The target was the glycine cleavage system H protein from Desulfuromonadales.

Target sequence: MEIPEELLYTEEHLWLLVEGDTATIGVSEYLQEDLEELTSVELPQTGDLLELGSPMATAESINTLFDFYAPLTGEVLEINDALEDSPEWLHHSPYEDGWLLRMKIEVSAELEDLLESDDYQDFIDGF

Starting minibinder sequence: MLTEANRDYIYRKMRIYRDLKRKLRKAIKEAEEKGDEEARRRAEKLREKLPRLLARARRVLELAERWRARAAAAQ

Folding the sequences together gives this model.
Amino acid sequence: MEIPEELLYTEEHLWLLVEGDTATIGVSEYLQEDLEELTSVELPQTGDLLELGSPMATAESINTLFDFYAPLTGEVLEINDALEDSPEWLHHSPYEDGWLLRMKIEVSAELEDLLESDDYQDFIDGF
Amino acid sequence: MLTEANRDYIYRKMRIYRDLKRKLRKAIKEAEEKGDEEARRRAEKLREKLPRLLARARRVLELAERWRARAAAAQ
Repeated sequence: MEIPEELLYTEEHLWLLVEGDTATIGVSEYLQEDLEELTSVELPQTGDLLELGSPMATAESINTLFDFYAPLTGEVLEINDALEDSPEWLHHSPYEDGWLLRMKIEVSAELEDLLESDDYQDFIDGF
Repeated sequence: MLTEANRDYIYRKMRIYRDLKRKLRKAIKEAEEKGDEEARRRAEKLREKLPRLLARARRVLELAERWRARAAAAQ
């Protein structure tokens, strides 16, 4: 399984690319076997204010609904419109075409709880 | 009152941290019981993870308290 070293991660299997005061967010490869054939992905709207731990996005398959909660507090700057027509990019291209959204990082202290790649590898391995 | 989604997030995070704490303490105990130099170094590395885990769990509880206070003020 691929765990890009430049990304940060959550225990809920989101990845984050932090660039200055902006974060790009997606779903890590770890969930790809658990994500059966996806039928839709629901995203917030540009301009929405996300709060840490509040609902951010939902992915739906035939049998399962996956809820994703915001990993940071801040404004949604951009959403990946392609996922409306091509939800499969979420699992076919998790780190490139399958990103969910970009947001402003308004509470920088929240970055302290994100996992670096080594810590995320440990978490997946049970620690 | 907390929303269902907010409550779900807190329960998921706390379940993860409780489970990790149990696993980590068990692994430390097993490494210490082995007693050789390699086991001692492993126990030392594992012990370094515990304070970080507890700090993250504490911050989740603080978030829950902020949400409860906000909900009370809105009523």

All structures and outcomes described here were computed predictions, and no binding was measured.

Relative to the starting design, D8P/K13S/K23I/W67L greatly weakened the predicted association with the target. The mutant could not be placed reliably. In the binder's first helix, D8 had hydrogen-bonded to target Y69 and K13 had formed salt bridges with target E11 and E12, while in the second helix W67 had hydrogen-bonded to target E51. The new side chains were poorly suited to these roles, and proline may also have distorted the helix.

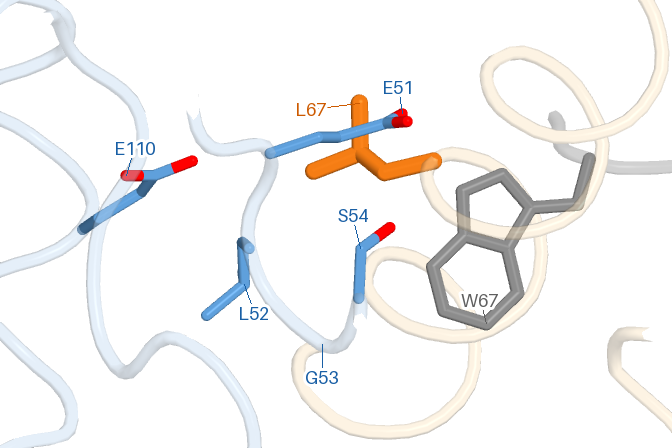
W67L is overlaid on the earlier pose, with the old side chain gray, the new one orange, and target residues including E51 and G53 blue. Each close-up shows one of several predicted models, with close polar atoms joined by dashes; some don't hold up in repeat predictions, and the text doesn't count them.

N6Q/A39G/R58E/W67R yielded a much looser binder in the prediction, with no dependable pose. Of the binder residues replaced, only W67 had made substantial contact, at target E51 and G53. Losing its ring was a plausible cause, although glycine at position 39 could also have destabilized the second helix.

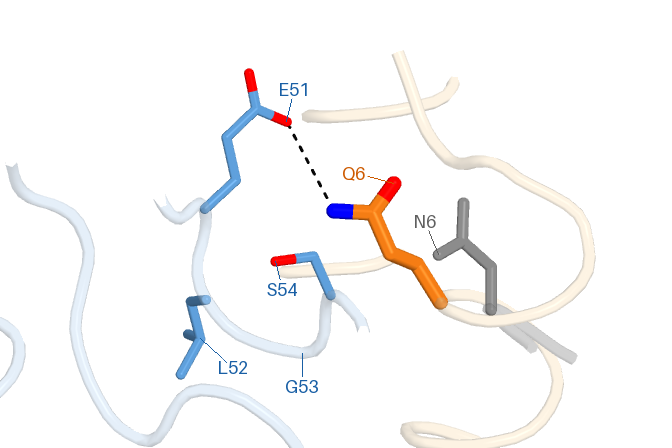
N6Q is shown near target E51, L52, G53 and S54.

R12M/L24I pushed predicted binding upward, and this mutant became the running best. Binder R12 had only grazed target D67 and Y69, whereas the flexible, nonpolar methionine lay against target E12 and Y69. Binder I24 made less contact with target F127 than leucine had, and binder D8 lost its hydrogen bond to target Y69. The methionine's packing was therefore the likelier source of the gain, although it was not tested alone.

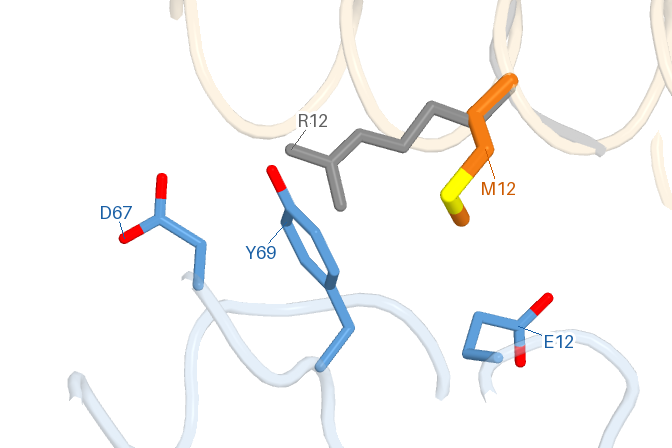
R12M is shown with target E12, D67 and Y69.

Relative to the running best, M12Q/K13R/I16N/K23R sharply weakened the modelled association. No reliable complex emerged. Binder M12 had rested against target E12 and Y69, and binder I16 against target E11 and F123. Placing polar amides at both positions probably spoiled a nonpolar stretch of the first helix.

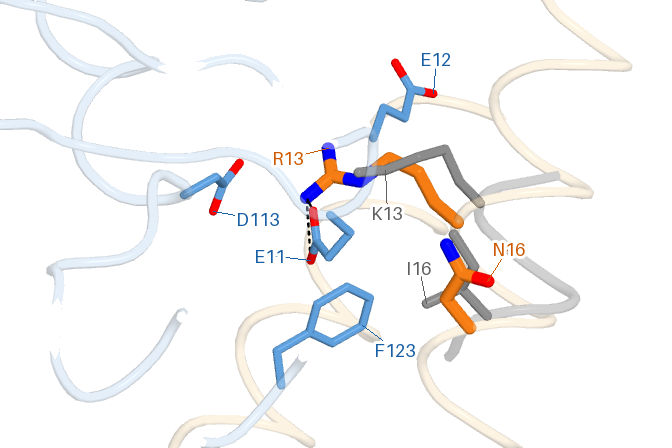
K13R and I16N are shown with target E11, E12, D113 and F123.

K13R/K23R/L63Q/R70M gave a binder predicted to be far looser. Binder R13 kept the salt bridges to target E11 and E12 but no longer lay closely against E12, and M70 gave up arginine's salt bridge to target E51. Binder Q63 traded nonpolar contact with target L52 for a hydrogen bond to its backbone, and R23 bonded to the backbone of target G126. The new hydrogen bonds apparently did not repay the losses.

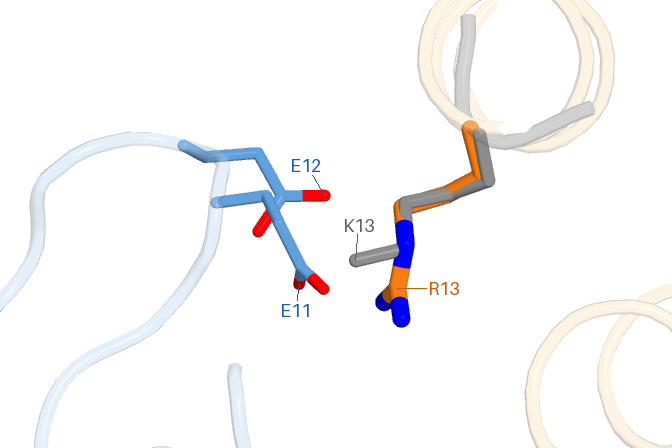
K13R is shown with target E11 and E12.

K13R/R52D/L63H/W67Y drove predicted binding steeply downward. The pose became uncertain. Binder R52 had paired with target D119, which an aspartate would be expected to repel. Binder L63 and W67 had covered the target loop from E51 to G53, and the more polar histidine and smaller tyrosine may have fitted it less well.

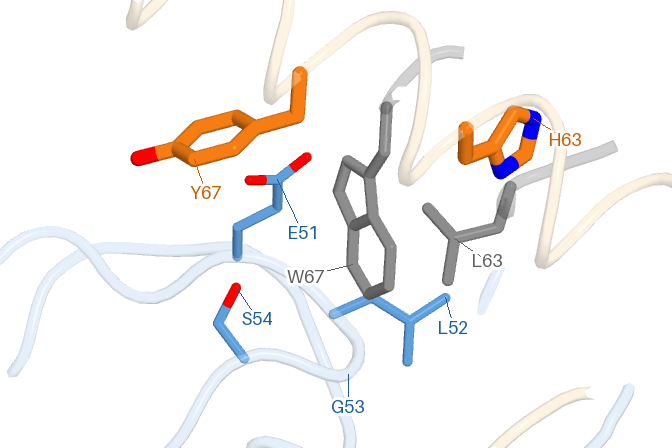
W67Y and L63H are overlaid on the earlier pose beside target E51 through S54.

A5S/L20A/R52K/L53W strengthened the predicted association and was carried forward as the running best. Binder L53, in the second helix, had made no lasting contact, but tryptophan there reached target E11, L115, F123 and F127. On the first helix, the smaller A20 withdrew from target F123 while still touching F127, perhaps making room for the large ring. Binder S5 and K52 preserved the contacts with target P55 and D119, respectively.

Around target F127, binder K23, I24 and R42 gained contacts as A27 and L46 lost theirs, and elsewhere binder R56 lost its salt bridge to target E11. Filling a largely hydrophobic patch with tryptophan was the most plausible benefit, though no mutant isolated it.

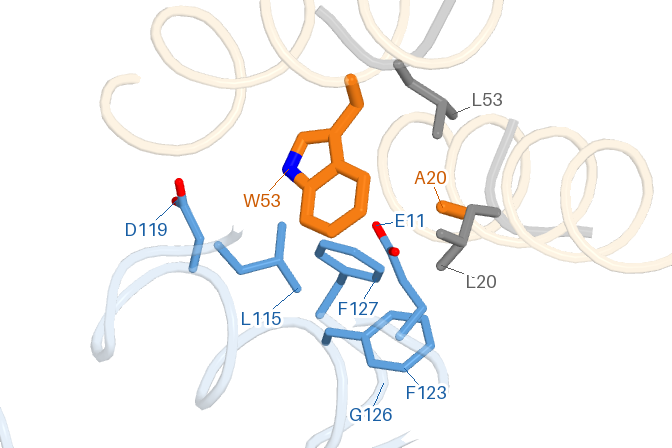
L53W and L20A are shown with target E11, L115, F123 and F127.

Applied to this binder, M12N/Y17N/W53M/W67Y yielded a much looser predicted complex. Its geometry could not be assigned with confidence. Every substitution shrank an interface side chain: binder M12 had touched target E12, Y17 had hydrogen-bonded to target E11, W53 had filled the hydrophobic patch, and W67 had covered target G53. The loss may well have been cumulative.

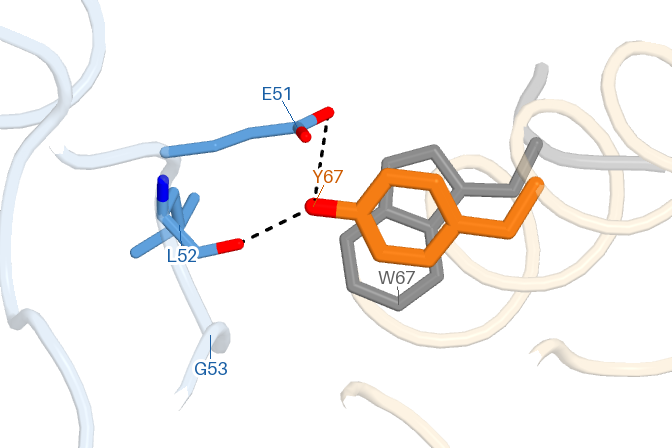
W67Y is shown with target E51, L52 and G53.

K13R/L63I pushed modelled binding far downward. Binder R13 retained lysine's contacts with target E11 and E12, but I63 only skimmed target L52, and binder R59 lost its packing against target E112. Isoleucine branches closer to the backbone than leucine and may have lacked the reach, yet these modest changes did not fully explain so large a drop.

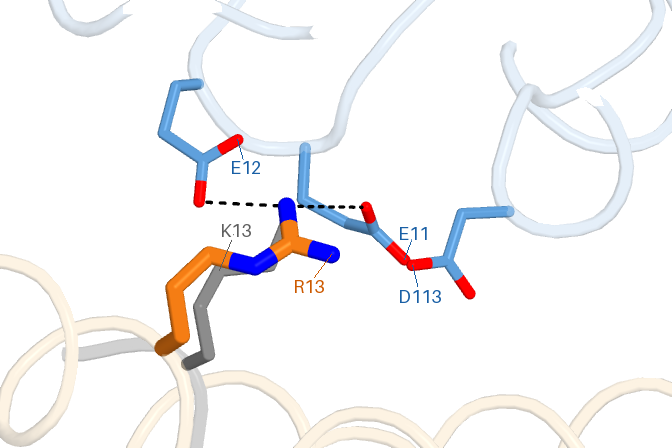
K13R is shown with target E11, E12 and D113.

Relative to the running best, I24L/R59G weakened the predicted association. Binder L24 still touched target F127, but glycine removed the packing and salt bridges that R59 had made with target E112 and D113. Binder K45 and K49 also lost bridges to target D122 and D118, respectively, although binder R56 regained target E11. Deleting a positive side chain beside an acidic segment seemed the likelier cause.

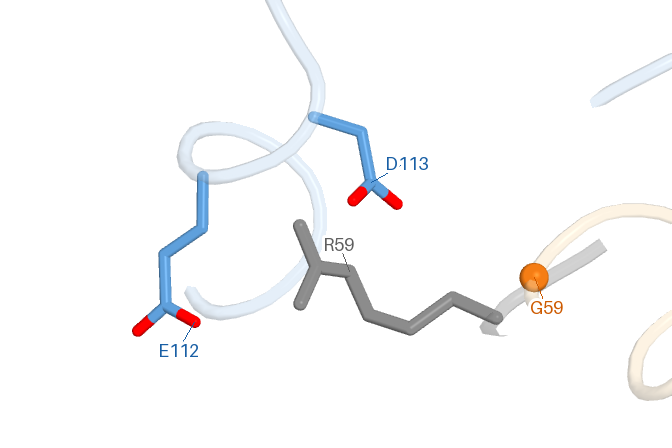
R59G is shown with target E112 and D113.

R56F/R59V produced a far looser binder in the model, and no trustworthy pose was found. Binder R56 had hydrogen-bonded to the backbone of target D113 and paired with target D119, while R59 had paired with target E112 and D113. Hydrophobic replacements could supply none of these polar interactions, which probably accounted for the loss.

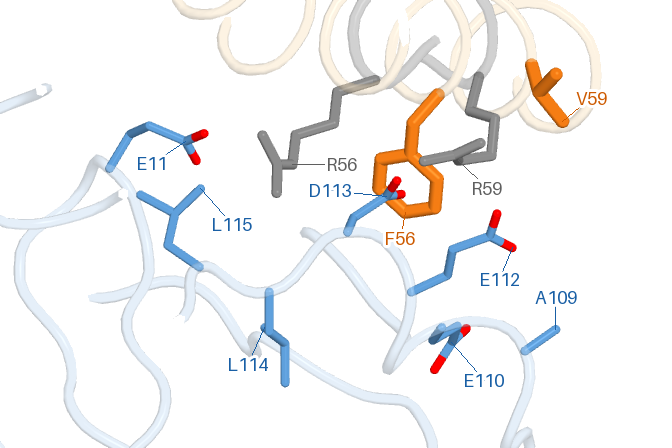
R56F and R59V are overlaid on the earlier pose near target E112, D113 and L115.

M12Y/K45F sent predicted binding sharply downward. Binder Y12 touched target E12 as methionine had, but F45 merely brushed target D122, with which lysine had formed a salt bridge. An aromatic ring was presumably a poor partner for that carboxylate, though a cost from the bulkier tyrosine could not be excluded.

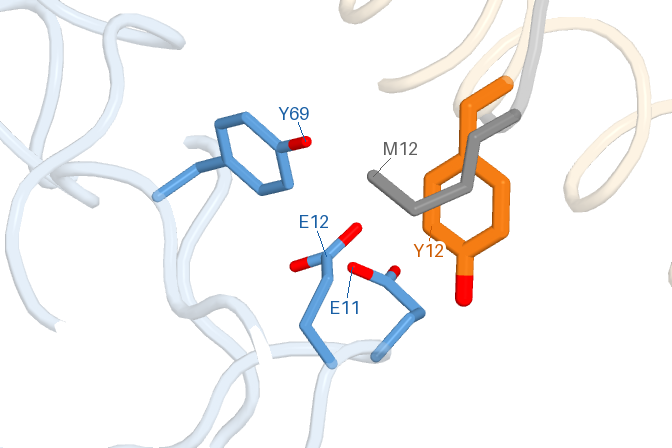
M12Y is shown with target E11, E12 and Y69.

R59K/W67V greatly weakened the computed association. The binder shifted on the target. Its K59 kept a salt bridge to target D113 but not to E112, and V67 lost tryptophan's contact with target G53. Binder L63 also left target L52, and bridges from binder K49 to target D118 and from R56 to target D119 disappeared. The shorter side chains may have anchored the second helix less firmly.

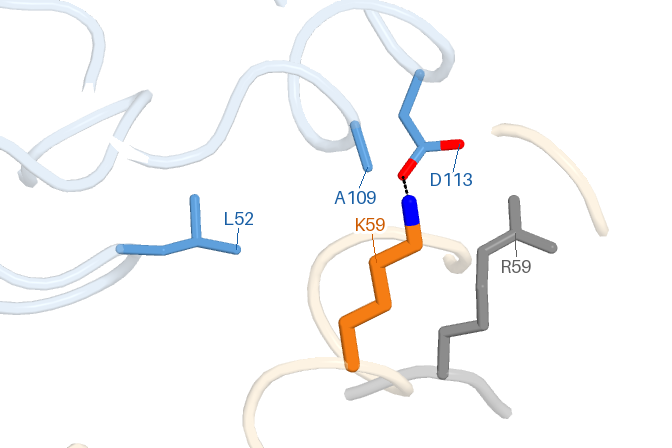
R59K is shown near target L52, A109 and D113, with the old binder overlaid on the new pose.

K23P/A27S yielded a binder predicted to be much looser. Binder S27 gained a hydrogen bond to the backbone of target F127, but P23 largely lost lysine's contact with that residue. Binder W53 also parted from target E11, and K45 lost its bridge to target D122. Proline, which lacks the backbone NH needed for helical hydrogen bonding, probably disturbed the first helix.

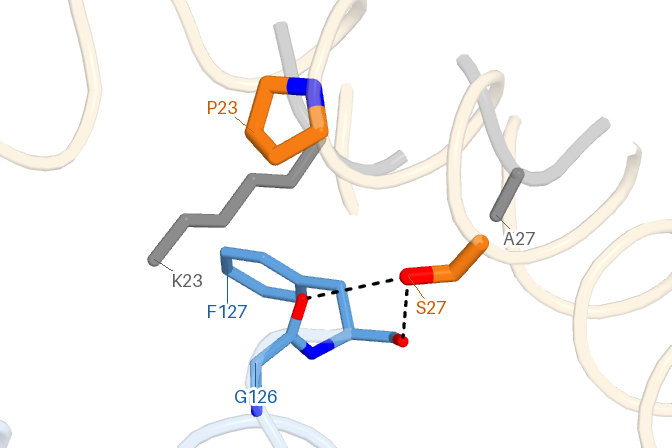
K23P and A27S are shown with target G126 and F127.

D8F/K49N pushed predicted binding far downward, leaving the pose unresolved. Binder D8 had only grazed target Y69, whereas K49 had formed salt bridges with D118, D119 and D122 on a target helix. Exchanging that long, positive side chain for a short, neutral one was the more evident liability.

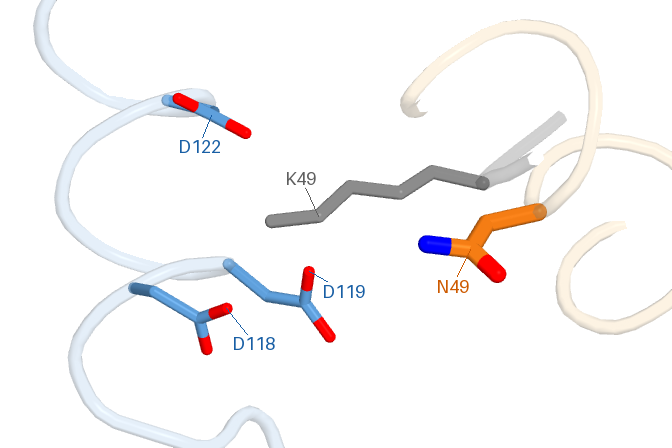
K49N is overlaid on the earlier pose beside target D118, D119 and D122.

Relative to the running best, D8R/K52S strengthened the predicted association, and this mutant took its place. Binder R8, like aspartate, hardly reached target Y69, and S52 gave up the salt bridge to target D119. Binder K49 settled against target D119 but lost its bridge to D122, and binder R56 lost its bridge to target D119. These contacts did not explain the gain, although the binder's higher net positive charge may have suited the acidic target.

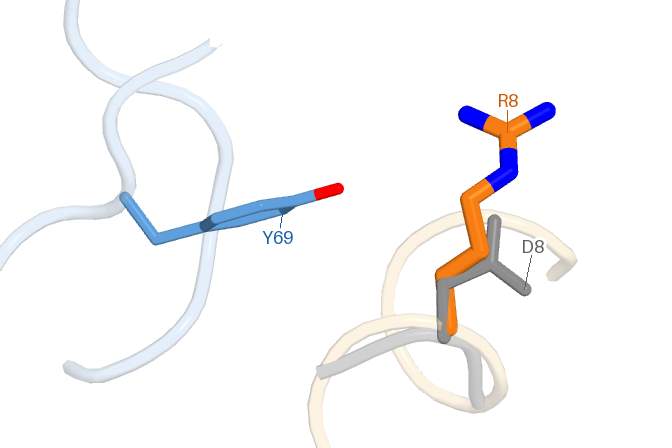
D8R is shown with target Y69.

K13R/I16E gave a far looser predicted binder, with no reliable placement. Binder K13 had paired with target E11 and E12, and I16 had lain against target E11 and F123. Glutamate at position 16 would have put a negative charge beside both a carboxylate and a nonpolar ring. K13R may also have contributed, since every mutant carrying it had fared poorly, but it was never tested alone.

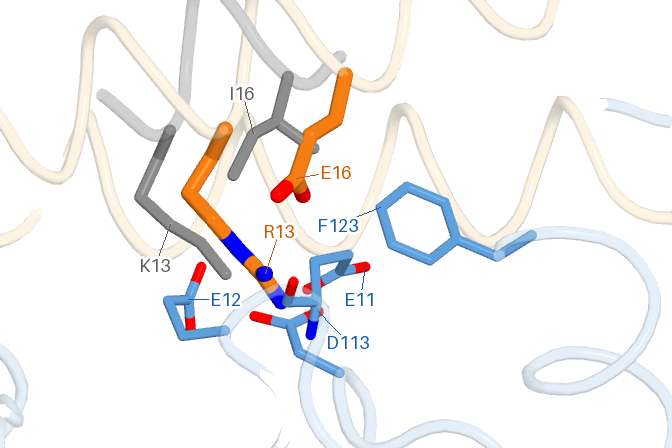
K13R and I16E are overlaid on the earlier pose near target E11, E12 and F123.

R8E/Y17F drove modelled binding steeply downward. The complex could not be positioned with confidence. Phenylalanine lacked the hydroxyl through which binder Y17 had presumably hydrogen-bonded to target E11, and R8E restored a negative charge near an acidic surface. Either substitution, or both, could have been responsible.

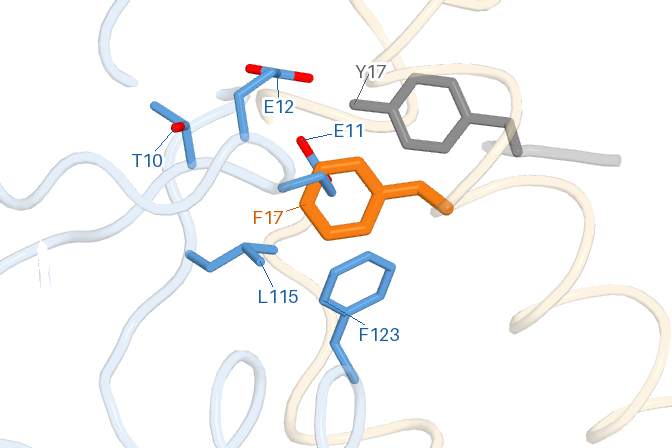
Y17F is overlaid on the earlier pose near target T10, E11, E12 and F123.

The best design overall thus combined R12M/L24I, A5S/L20A/R52K/L53W and D8R/K52S. It had a confidently modelled interface and was predicted to bind far better than the starting design.

Final sequence: MLTESNRRYIYMKMRIYRDAKRKIRKAIKEAEEKGDEEARRRAEKLREKLPSWLARARRVLELAERWRARAAAAQ

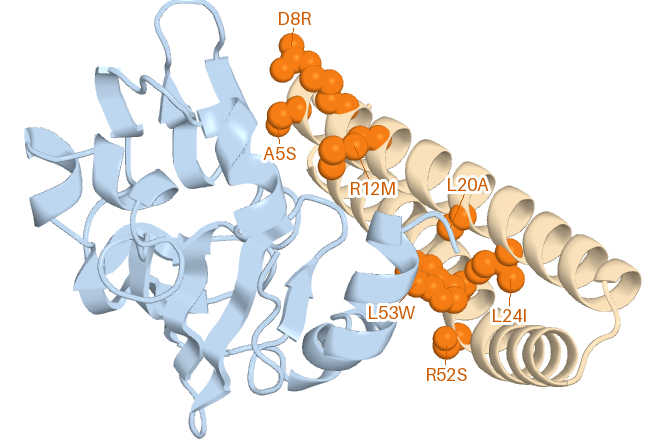
The final complex is shown with the target pale blue, the binder pale orange, and side chains that differ from the start as orange spheres.

For this target, the predictions favored a nonpolar center bordered by positive charge, although substitutions always came in groups and individual roles remained inferences. At the center, binder W53, beside a small A20, covered target L115, F123 and F127, supported by nonpolar I16 and I24. Along the first helix, binder Y9 and M12 lay against target Y69, while K13 and the hydroxyl-bearing Y17 addressed the acidic site at target E11 and E12.

Along the second helix, the predictions favored lysines at binder positions 45 and 49 for target D118, D119 and D122, and arginines at 56 and 59 around target D113. Leucine at binder position 63, tryptophan at 67 and arginine at 70 suited the target loop from E51 to G53, whereas the salt bridge from binder position 52 was dispensable. The predictions argued against helical prolines, polar residues at binder position 16, new negative charges facing the target, and the removal of charge or bulk from these anchors. Even conservative exchanges such as K13R, L63I and Y17F appeared only in mutants predicted to bind much more weakly.